# Stepwise substitutions in a minibinder against a thioredoxin-dependent peroxiredoxin

Target, a bacterial thioredoxin-dependent peroxiredoxin (possibly one domain of it): MQSGELAPDFELTDQHGTPRSLSGLLTGGLVVLFFYPAAMTAGCGAENRHFRDLANRFATLGAQPVGVSPDPVDKQSRFAAENSLEFPLLSDRDAEVARGFGVRRGFGPLPVKRHTFVLDRDRRVLHVIRSEFRMAAHADRAIEFLRARN

Starting design, a 93-residue minibinder: SDLEKEVDKILSKLDPDDPKVFAQTFVVRIFLAFGKVLEKNFKSKLSEKEFDDVDERIGDAMADIRAKTDSKKELLKSSRKMLLKIIKKLEAQ

Co-folded model of the target and the binder:
Amino acid sequence: MQSGELAPDFELTDQHGTPRSLSGLLTGGLVVLFFYPAAMTAGCGAENRHFRDLANRFATLGAQPVGVSPDPVDKQSRFAAENSLEFPLLSDRDAEVARGFGVRRGFGPLPVKRHTFVLDRDRRVLHVIRSEFRMAAHADRAIEFLRARN
Amino acid sequence: SDLEKEVDKILSKLDPDDPKVFAQTFVVRIFLAFGKVLEKNFKSKLSEKEFDDVDERIGDAMADIRAKTDSKKELLKSSRKMLLKIIKKLEAQ
């Protein structure tokens, strides 16, 4: 999925058991939607903690981080508790939302590409960040984009 | 080559015989090691888009390797071979 495209709406359950839709999350401003393949791994922990550490900067820029992975709700809940993550972590068990964003690999133990989408209130993709190796790049480049936009 | 020696040096820090490290964790450690080599040697030589394309290509190849085996030794061997093939092609550009 590329900049300028319309992202599909979806509804997924967050780490607290609360249903969240993309359109609902966007009522609060921009969303930085980041996909990761597995909670409770060193790489995904580093990525999520980096988003956490920059939470005040995202808020100042009018954006909310939202994480998505194929992990079940209870695993996302433990992951959030262990890493002090307060932004929504969404459970996409079949990776069907990931497929709609073009980031599902289809099979194997790494089912989702590590992509991040900056989305506006109309579900338009403003920016896409792709990095499998650089865990900090997702939040850093999202902030860089949001700052340059203002 | 000097780059092959650098790859071998960073991969030598990974122990495929450690019974406390499962295959899924081990493949993530290989990812991180490869990212360091690529960033050090190619980030300044490639555009941001070119680097991201290589990053994603290596990520997809690693996912394919991981889907075929749970053996940490095979993960290491196959991933090293794949990386060296890609970086040799990048050096020829």

The structures and the binding changes described here are all computed, by a model that scores predicted interfaces, and none has been measured.

**Step 1.** The substitutions are Q24L and E39D in the binder's helix 2, and D55H and D60E in its helix 3. Together they are predicted to be strongly deleterious, and the starting design stays the running best. In that design, Gln24 hydrogen-bonds to the backbone of the target's Pro109, Asp55 hydrogen-bonds to Ser131 and to the backbone of Glu132, and Asp60 forms salt bridges with Arg105 and Lys113. Glu39 only grazes Arg134. With the substitutions, the model finds no reliable placement for any of the four side chains. Removing the negative charge at 55 may contribute, but the four changes cannot be separated.

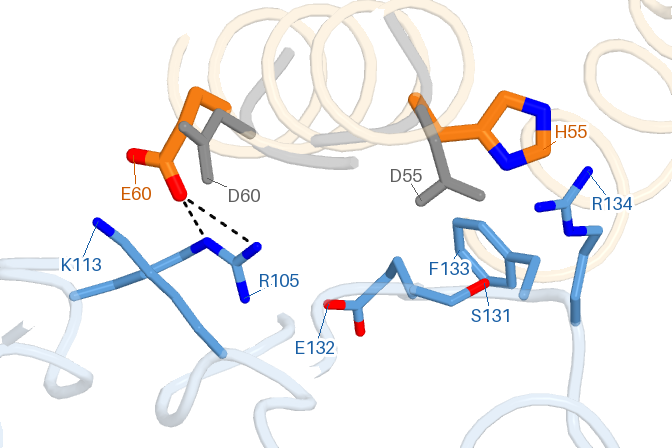
Close-up of D55H and D60E near target residues Arg105, Lys113 and Ser131 to Arg134, with the old side chain gray, the new one orange and the target blue. Only one of the repeated predictions is pictured each time, with dashes for its possible hydrogen bonds; the description keeps to bonds found in a majority of the models.

**Step 2.** The substitutions are K43E in helix 2, and D55E and R66F in helix 3. The predicted effect is positive, and all three are carried forward. Lys43 sits near the target's Arg134, positive beside positive; Glu43 forms a salt bridge with it instead. Glu55 keeps the contacts of Asp55 with Ser131, Glu132 and Phe133, and adds a hydrogen bond to the backbone of Phe133 and a salt bridge with Arg134. Phe66 covers Gly108 as well as Pro109, where Arg66 met only Pro109. Asp60 loses its salt bridge with Lys113. Better charge pairing around Arg134 probably helps, though the shares of the three are unknown.

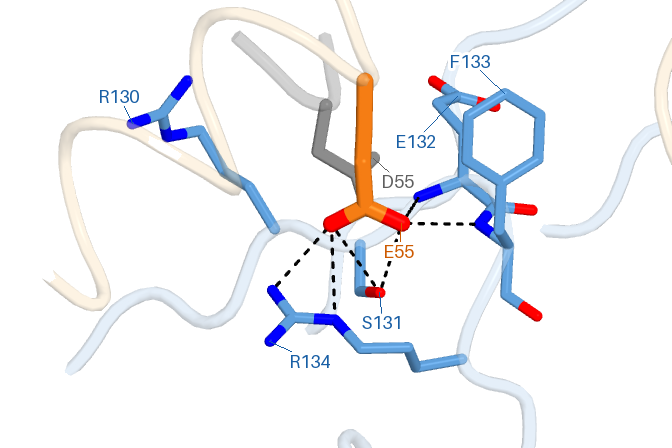
Close-up of D55E beside target residues Arg130, Ser131, Glu132, Phe133 and Arg134.

**Step 3.** The substitutions are Q24K, V28L and F31I, all in helix 2. The set is predicted to be neutral, so the running best is unchanged. Lys24 rests against Pro109, which Gln24 only brushes. Leu28 reaches Thr41, whereas Val28 has slight contact with Pro109. Ile31 keeps Leu110 and Phe133 but gives up the contact Phe31 makes with Glu132. These small gains and losses may simply cancel.

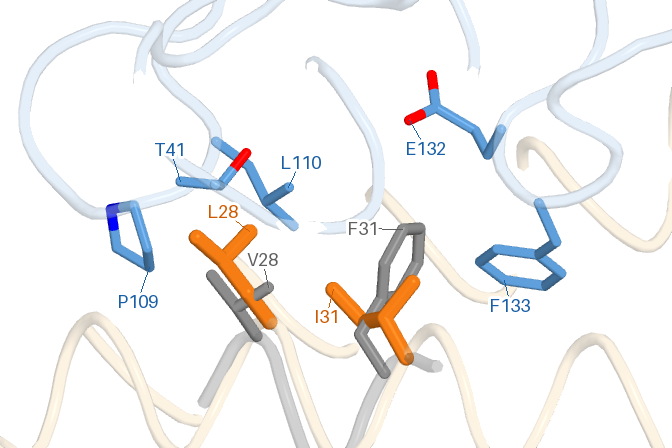
Close-up of V28L and F31I near target residues Thr41, Pro109, Leu110, Glu132 and Phe133.

**Step 4.** The substitutions are F31Y and E39Y in helix 2, and D52N and G59D in helix 3. This is a far poorer predicted binder than the running best, which stays in place. Tyr31 still meets Leu110 and Phe133, and Tyr39 still meets Arg134. Asn52, however, has none of the salt bridges that Asp52 forms with Arg134 and Arg141. Asp59 pairs with Arg105 but also lies near the target's Glu132, negative beside negative. The whole binder shifts, and Glu55 loses its hydrogen bond to Ser131 and its salt bridge with Arg134. Lost charge pairing is a likely factor, but no single substitution can be blamed.

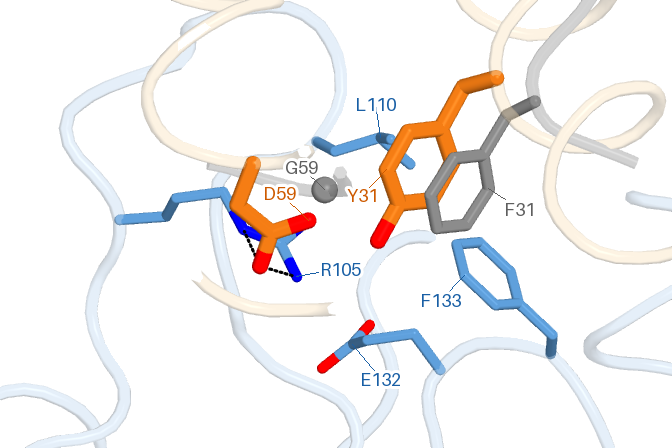
Close-up of F31Y and G59D near target residues Arg105, Leu110, Glu132 and Phe133.

**Step 5.** The substitutions are V28L and F31I in helix 2, and D52V in helix 3. Predicted binding is weaker, and none is kept. Leu28 gains contact with Thr41 and Leu110, while Ile31 loses Glu132. Val52 still touches Arg130 but cannot form the salt bridges of Asp52 with Arg134 and Arg141. Nearby acids partly take over, as Glu43 now pairs with Arg141 and Glu48 with Arg134. The contacts do not show which change is responsible.

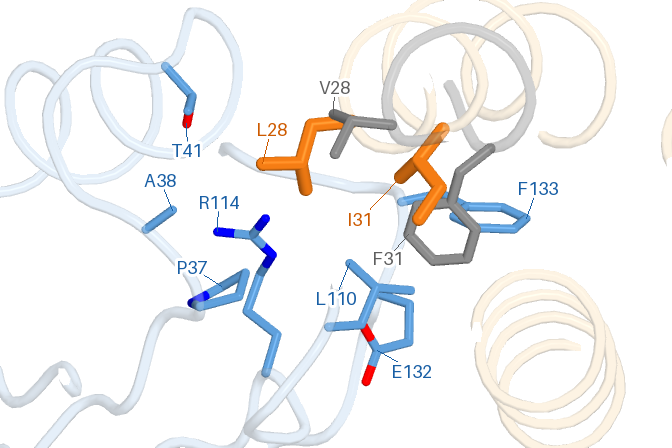
Close-up of V28L and F31I near target residues Pro37, Ala38, Thr41, Leu110, Arg114, Glu132 and Phe133.

**Step 6.** The substitutions are V28W in helix 2, and F51Q and D52W in helix 3. Their combined effect is predicted to be neutral, and the running best stands. Trp28 covers Pro37, Pro109 and Leu110 and hydrogen-bonds to the backbone of Pro109, far more than Val28 manages. Gln51 nearly loses the contact Phe51 has with Arg134. Trp52 lies across Ile129, Arg130 and Ser131 but ends the salt bridges of Asp52. Glu55 also loses its hydrogen bond to Ser131. New aromatic contact may be offsetting the lost polar contacts.

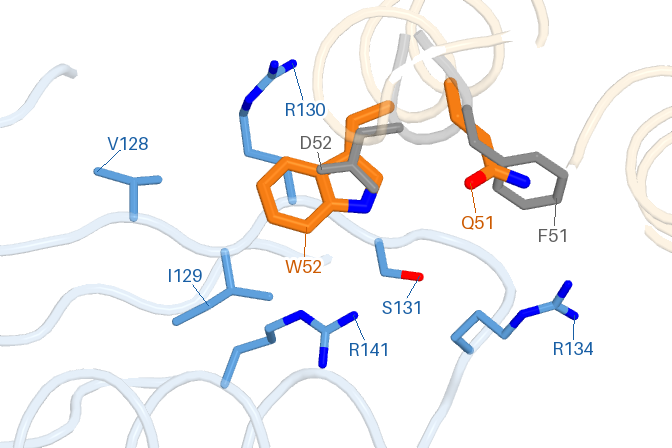
Close-up of F51Q and D52W near target residues Val128 to Ser131, Arg134 and Arg141.

**Step 7.** The only substitution is E55V in helix 3. It is predicted to impair binding severely, and Glu55 is retained. Glu55 hydrogen-bonds to Ser131 and to the backbone of Glu132 and Phe133, and forms a salt bridge with Arg134. Val55 keeps only the contact with Glu132 and Phe133. Since nothing else is changed, the result belongs to this position: valine has neither the charge nor the hydrogen-bonding groups that glutamate brings here.

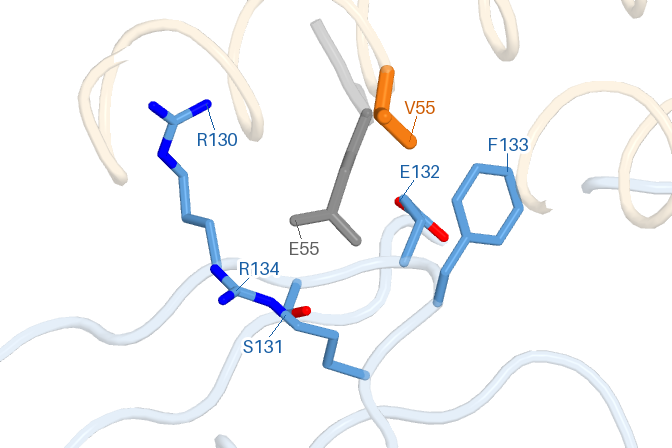
Close-up of E55V beside target residues Arg130, Ser131, Glu132, Phe133 and Arg134.

**Step 8.** The only substitution is V28L in helix 2. It makes no real difference to predicted binding, and Val28 stays. Leu28 rests on Pro109 and Leu110, whereas Val28 only skims Pro109. The added nonpolar contact is apparently too small to matter.

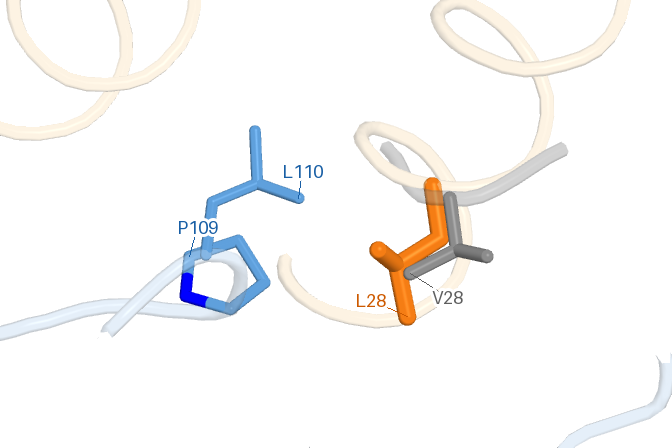
Close-up of V28L beside target residues Pro109 and Leu110.

**Step 9.** The substitutions are E48T, D53S and E55K, all in helix 3. The result is a much poorer predicted binder, and the running best is kept. Before the change, Glu48 pairs with Arg141, Asp53 with Arg130, and Glu55 with Arg134 alongside its hydrogen bonds. Afterward, none of the three new side chains has a reliable modelled position. The set removes three negative charges from an arginine-rich surface and adds a positive one, which plausibly explains the size of the drop.

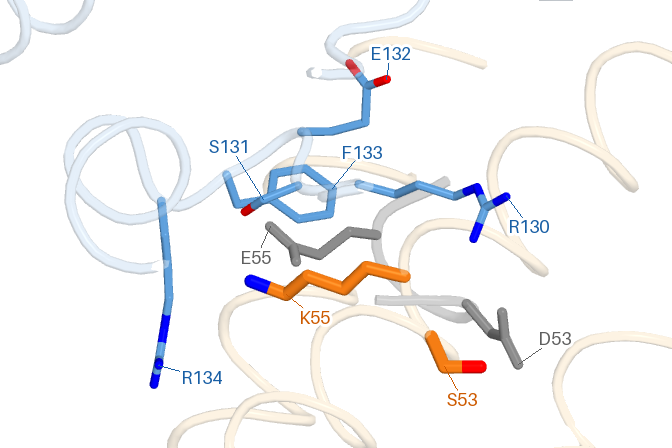
Close-up of D53S and E55K near target residues Arg130, Ser131, Glu132, Phe133 and Arg134.

**Step 10.** The only substitution is E56D in helix 3. The predicted effect is negative, and Glu56 remains. Glu56 forms salt bridges with Lys113 and Arg130 and a hydrogen bond to His115. Asp56 keeps Arg130 and His115 but loses Lys113, and it sits near the target's Glu132, where the charges repel. The charge is the same, so the shorter side chain is the likely cause.

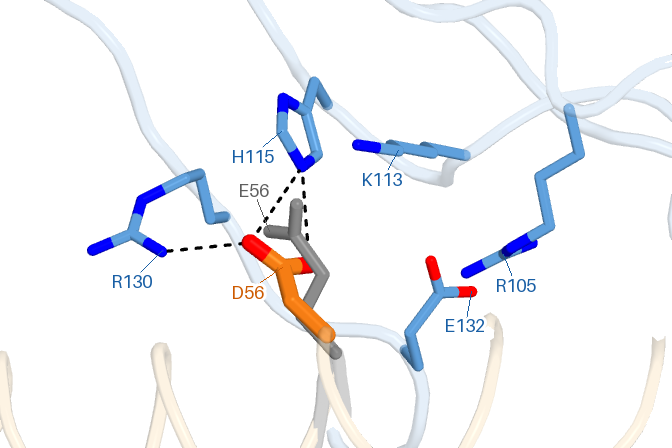
Close-up of E56D near target residues Arg105, Lys113, His115, Arg130 and Glu132.

**Step 11.** The only substitution is G35N in helix 2. It is predicted to be deleterious, and Gly35 stays. Gly35 just grazes Phe133, while Asn35 presses against it, and Glu55 loses its hydrogen bond to the backbone of Glu132. A polar side chain beside an aromatic ring is probably a poor exchange here.

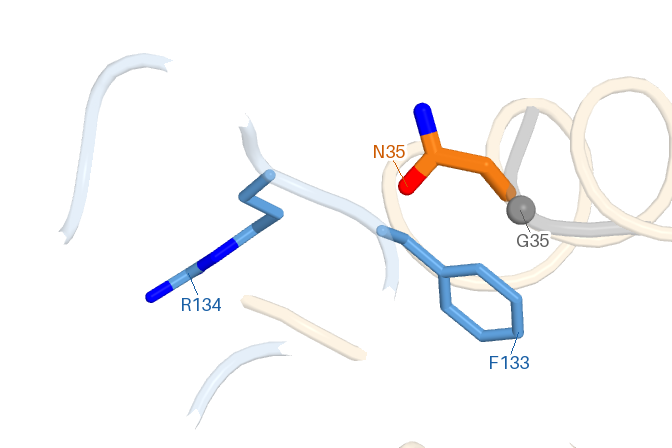
Close-up of G35N near target residues Phe133 and Arg134.

**Step 12.** The substitutions are E39Q in helix 2, and D52E, E56T and D60E in helix 3. Predicted binding is weaker, and all four are dropped. Gln39 adds contact with Phe133 to that with Arg134. Glu52 keeps Arg130 but loses the salt bridges with Arg134 and Arg141, Thr56 has no lasting contact with the target, and Glu60 hardly meets Arg105, with which Asp60 pairs. Fewer charge pairs would fit the result, without singling out one substitution.

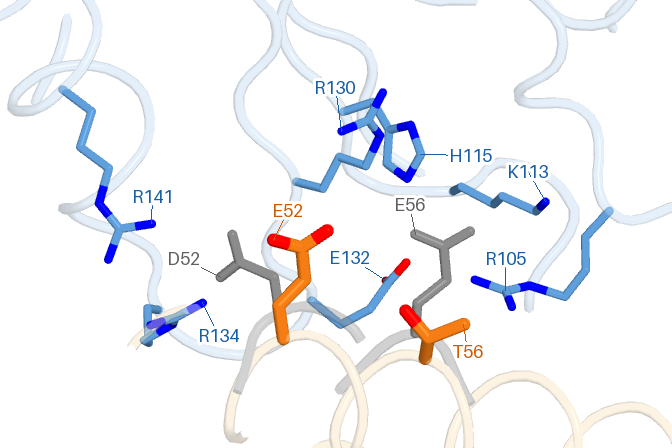
Close-up of D52E and E56T near target residues Arg105, Lys113, His115, Arg130, Glu132, Arg134 and Arg141.

**Step 13.** The substitutions are Q24K and E39I in helix 2, and G59A and A63T in helix 3. The set is predicted to improve binding, and all four join the running best. Lys24 rests against Pro109. Ile39 touches Phe133 as well as Arg134, where Glu39 meets only the arginine. Ala59 gains contact with Glu132, and Thr63 with Arg105. Glu56 loses its salt bridge with Lys113, so that loss is evidently tolerable in this setting. Added nonpolar contact, as at Ile39, may help, but the four are not tested apart.

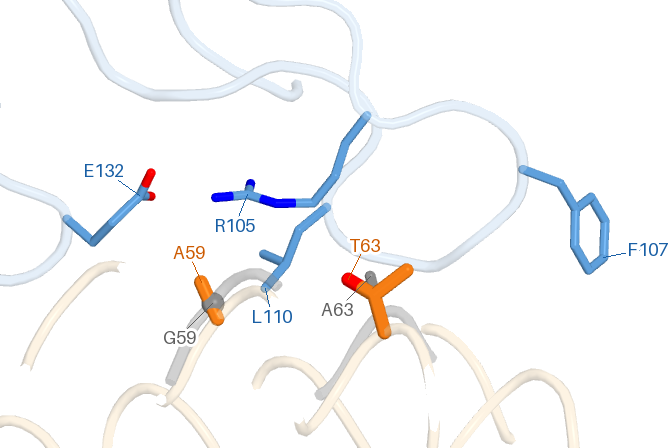
Close-up of G59A and A63T near target residues Arg105, Phe107, Leu110 and Glu132.

**Step 14.** The only substitution is D52V in helix 3. It gives a better predicted binder, and Val52 is carried forward. Asp52 pairs with Arg134 and Arg141; Val52 keeps only the contact with Arg130. Meanwhile Glu48 gains a salt bridge with Arg134, and Glu56 one with Arg105, though Asp53 loses its own with Arg130. Neighboring acids may make the charge at 52 dispensable. The same substitution belongs to the unfavorable set of step 5, so its value may depend on its surroundings.

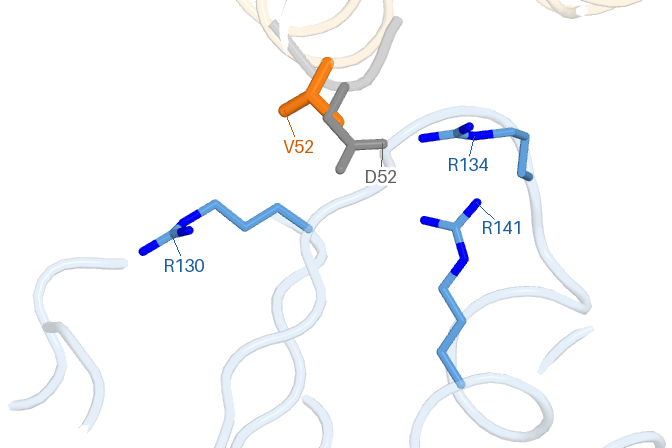
Close-up of D52V near target residues Arg130, Arg134 and Arg141.

**Step 15.** The substitutions are I10A in helix 1, and V28L and F31I in helix 2. The predicted effect is negative, and the running best is unchanged. Neither Ile10 nor Ala10 has a lasting contact with the target. Leu28 trades Pro109 for Thr41 and Leu110. Ile31 keeps Phe133 but loses Leu110 and Glu132, both of which Phe31 touches, and Glu56 loses its salt bridge with Arg105. The smaller, non-aromatic side chain at 31 may contribute, but the set leaves this open.

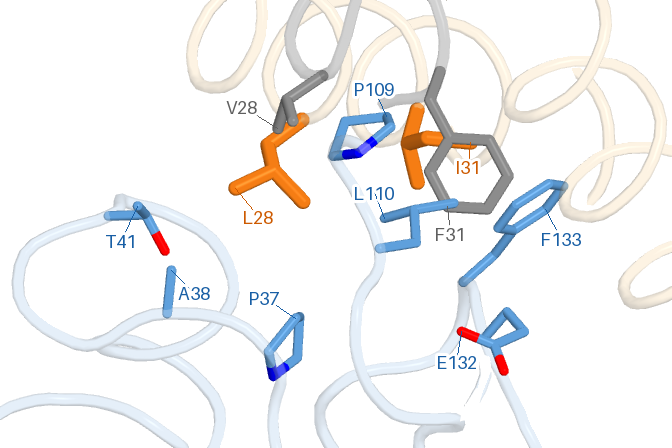
Close-up of V28L and F31I near target residues Pro37, Ala38, Thr41, Pro109, Leu110, Glu132 and Phe133.

The overall best is the design from step 14, which carries Q24K, E39I, K43E, D52V, D55E, G59A, A63T and R66F and is predicted to bind far better than the start: SDLEKEVDKILSKLDPDDPKVFAKTFVVRIFLAFGKVLIKNFESKLSEKEFVDVEERIADAMTDIFAKTDSKKELLKSSRKMLLKIIKKLEAQ

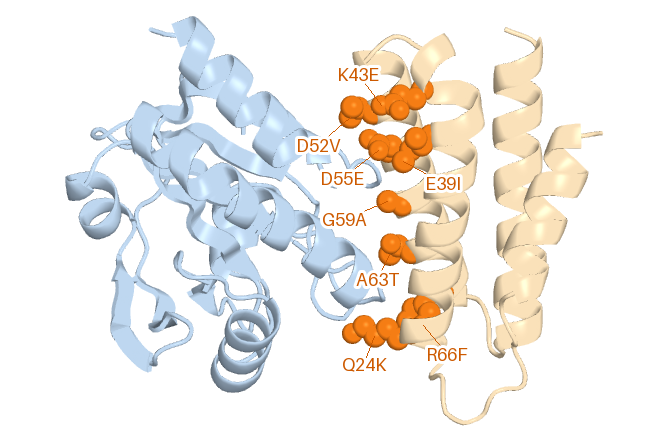
The whole final complex, with the target pale blue, the binder pale orange and the side chains that differ from the start as orange spheres.

**What this target wants from a binder.** The predictions favor acids facing the target's arginines, above all glutamate at 55, which combines hydrogen bonds around Ser131 to Phe133 with a salt bridge to Arg134. Valine there is strongly unfavorable on its own, and histidine and lysine appear only in sets that fare badly. Glutamate also suits 56, where aspartate alone is worse. Glu43, Glu48 and Asp60 supply further charge pairs, but their separate worth is untested. Not every acid is needed: at 52, valine is favored once the other changes are in place.

Nonpolar side chains suit the surface formed by Pro109, Leu110 and Phe133. Phenylalanine at 31 is the safest choice, since isoleucine and tyrosine never appear in a favorable set. Ile39 and Phe66 come from favorable sets, as do Lys24, Ala59 and Thr63, so their individual credit is uncertain. At 28, valine is enough, and leucine alone adds nothing. The predictions advise against asparagine at 35, against positive charge facing the arginines, and, more tentatively, against new negative charge near Glu132.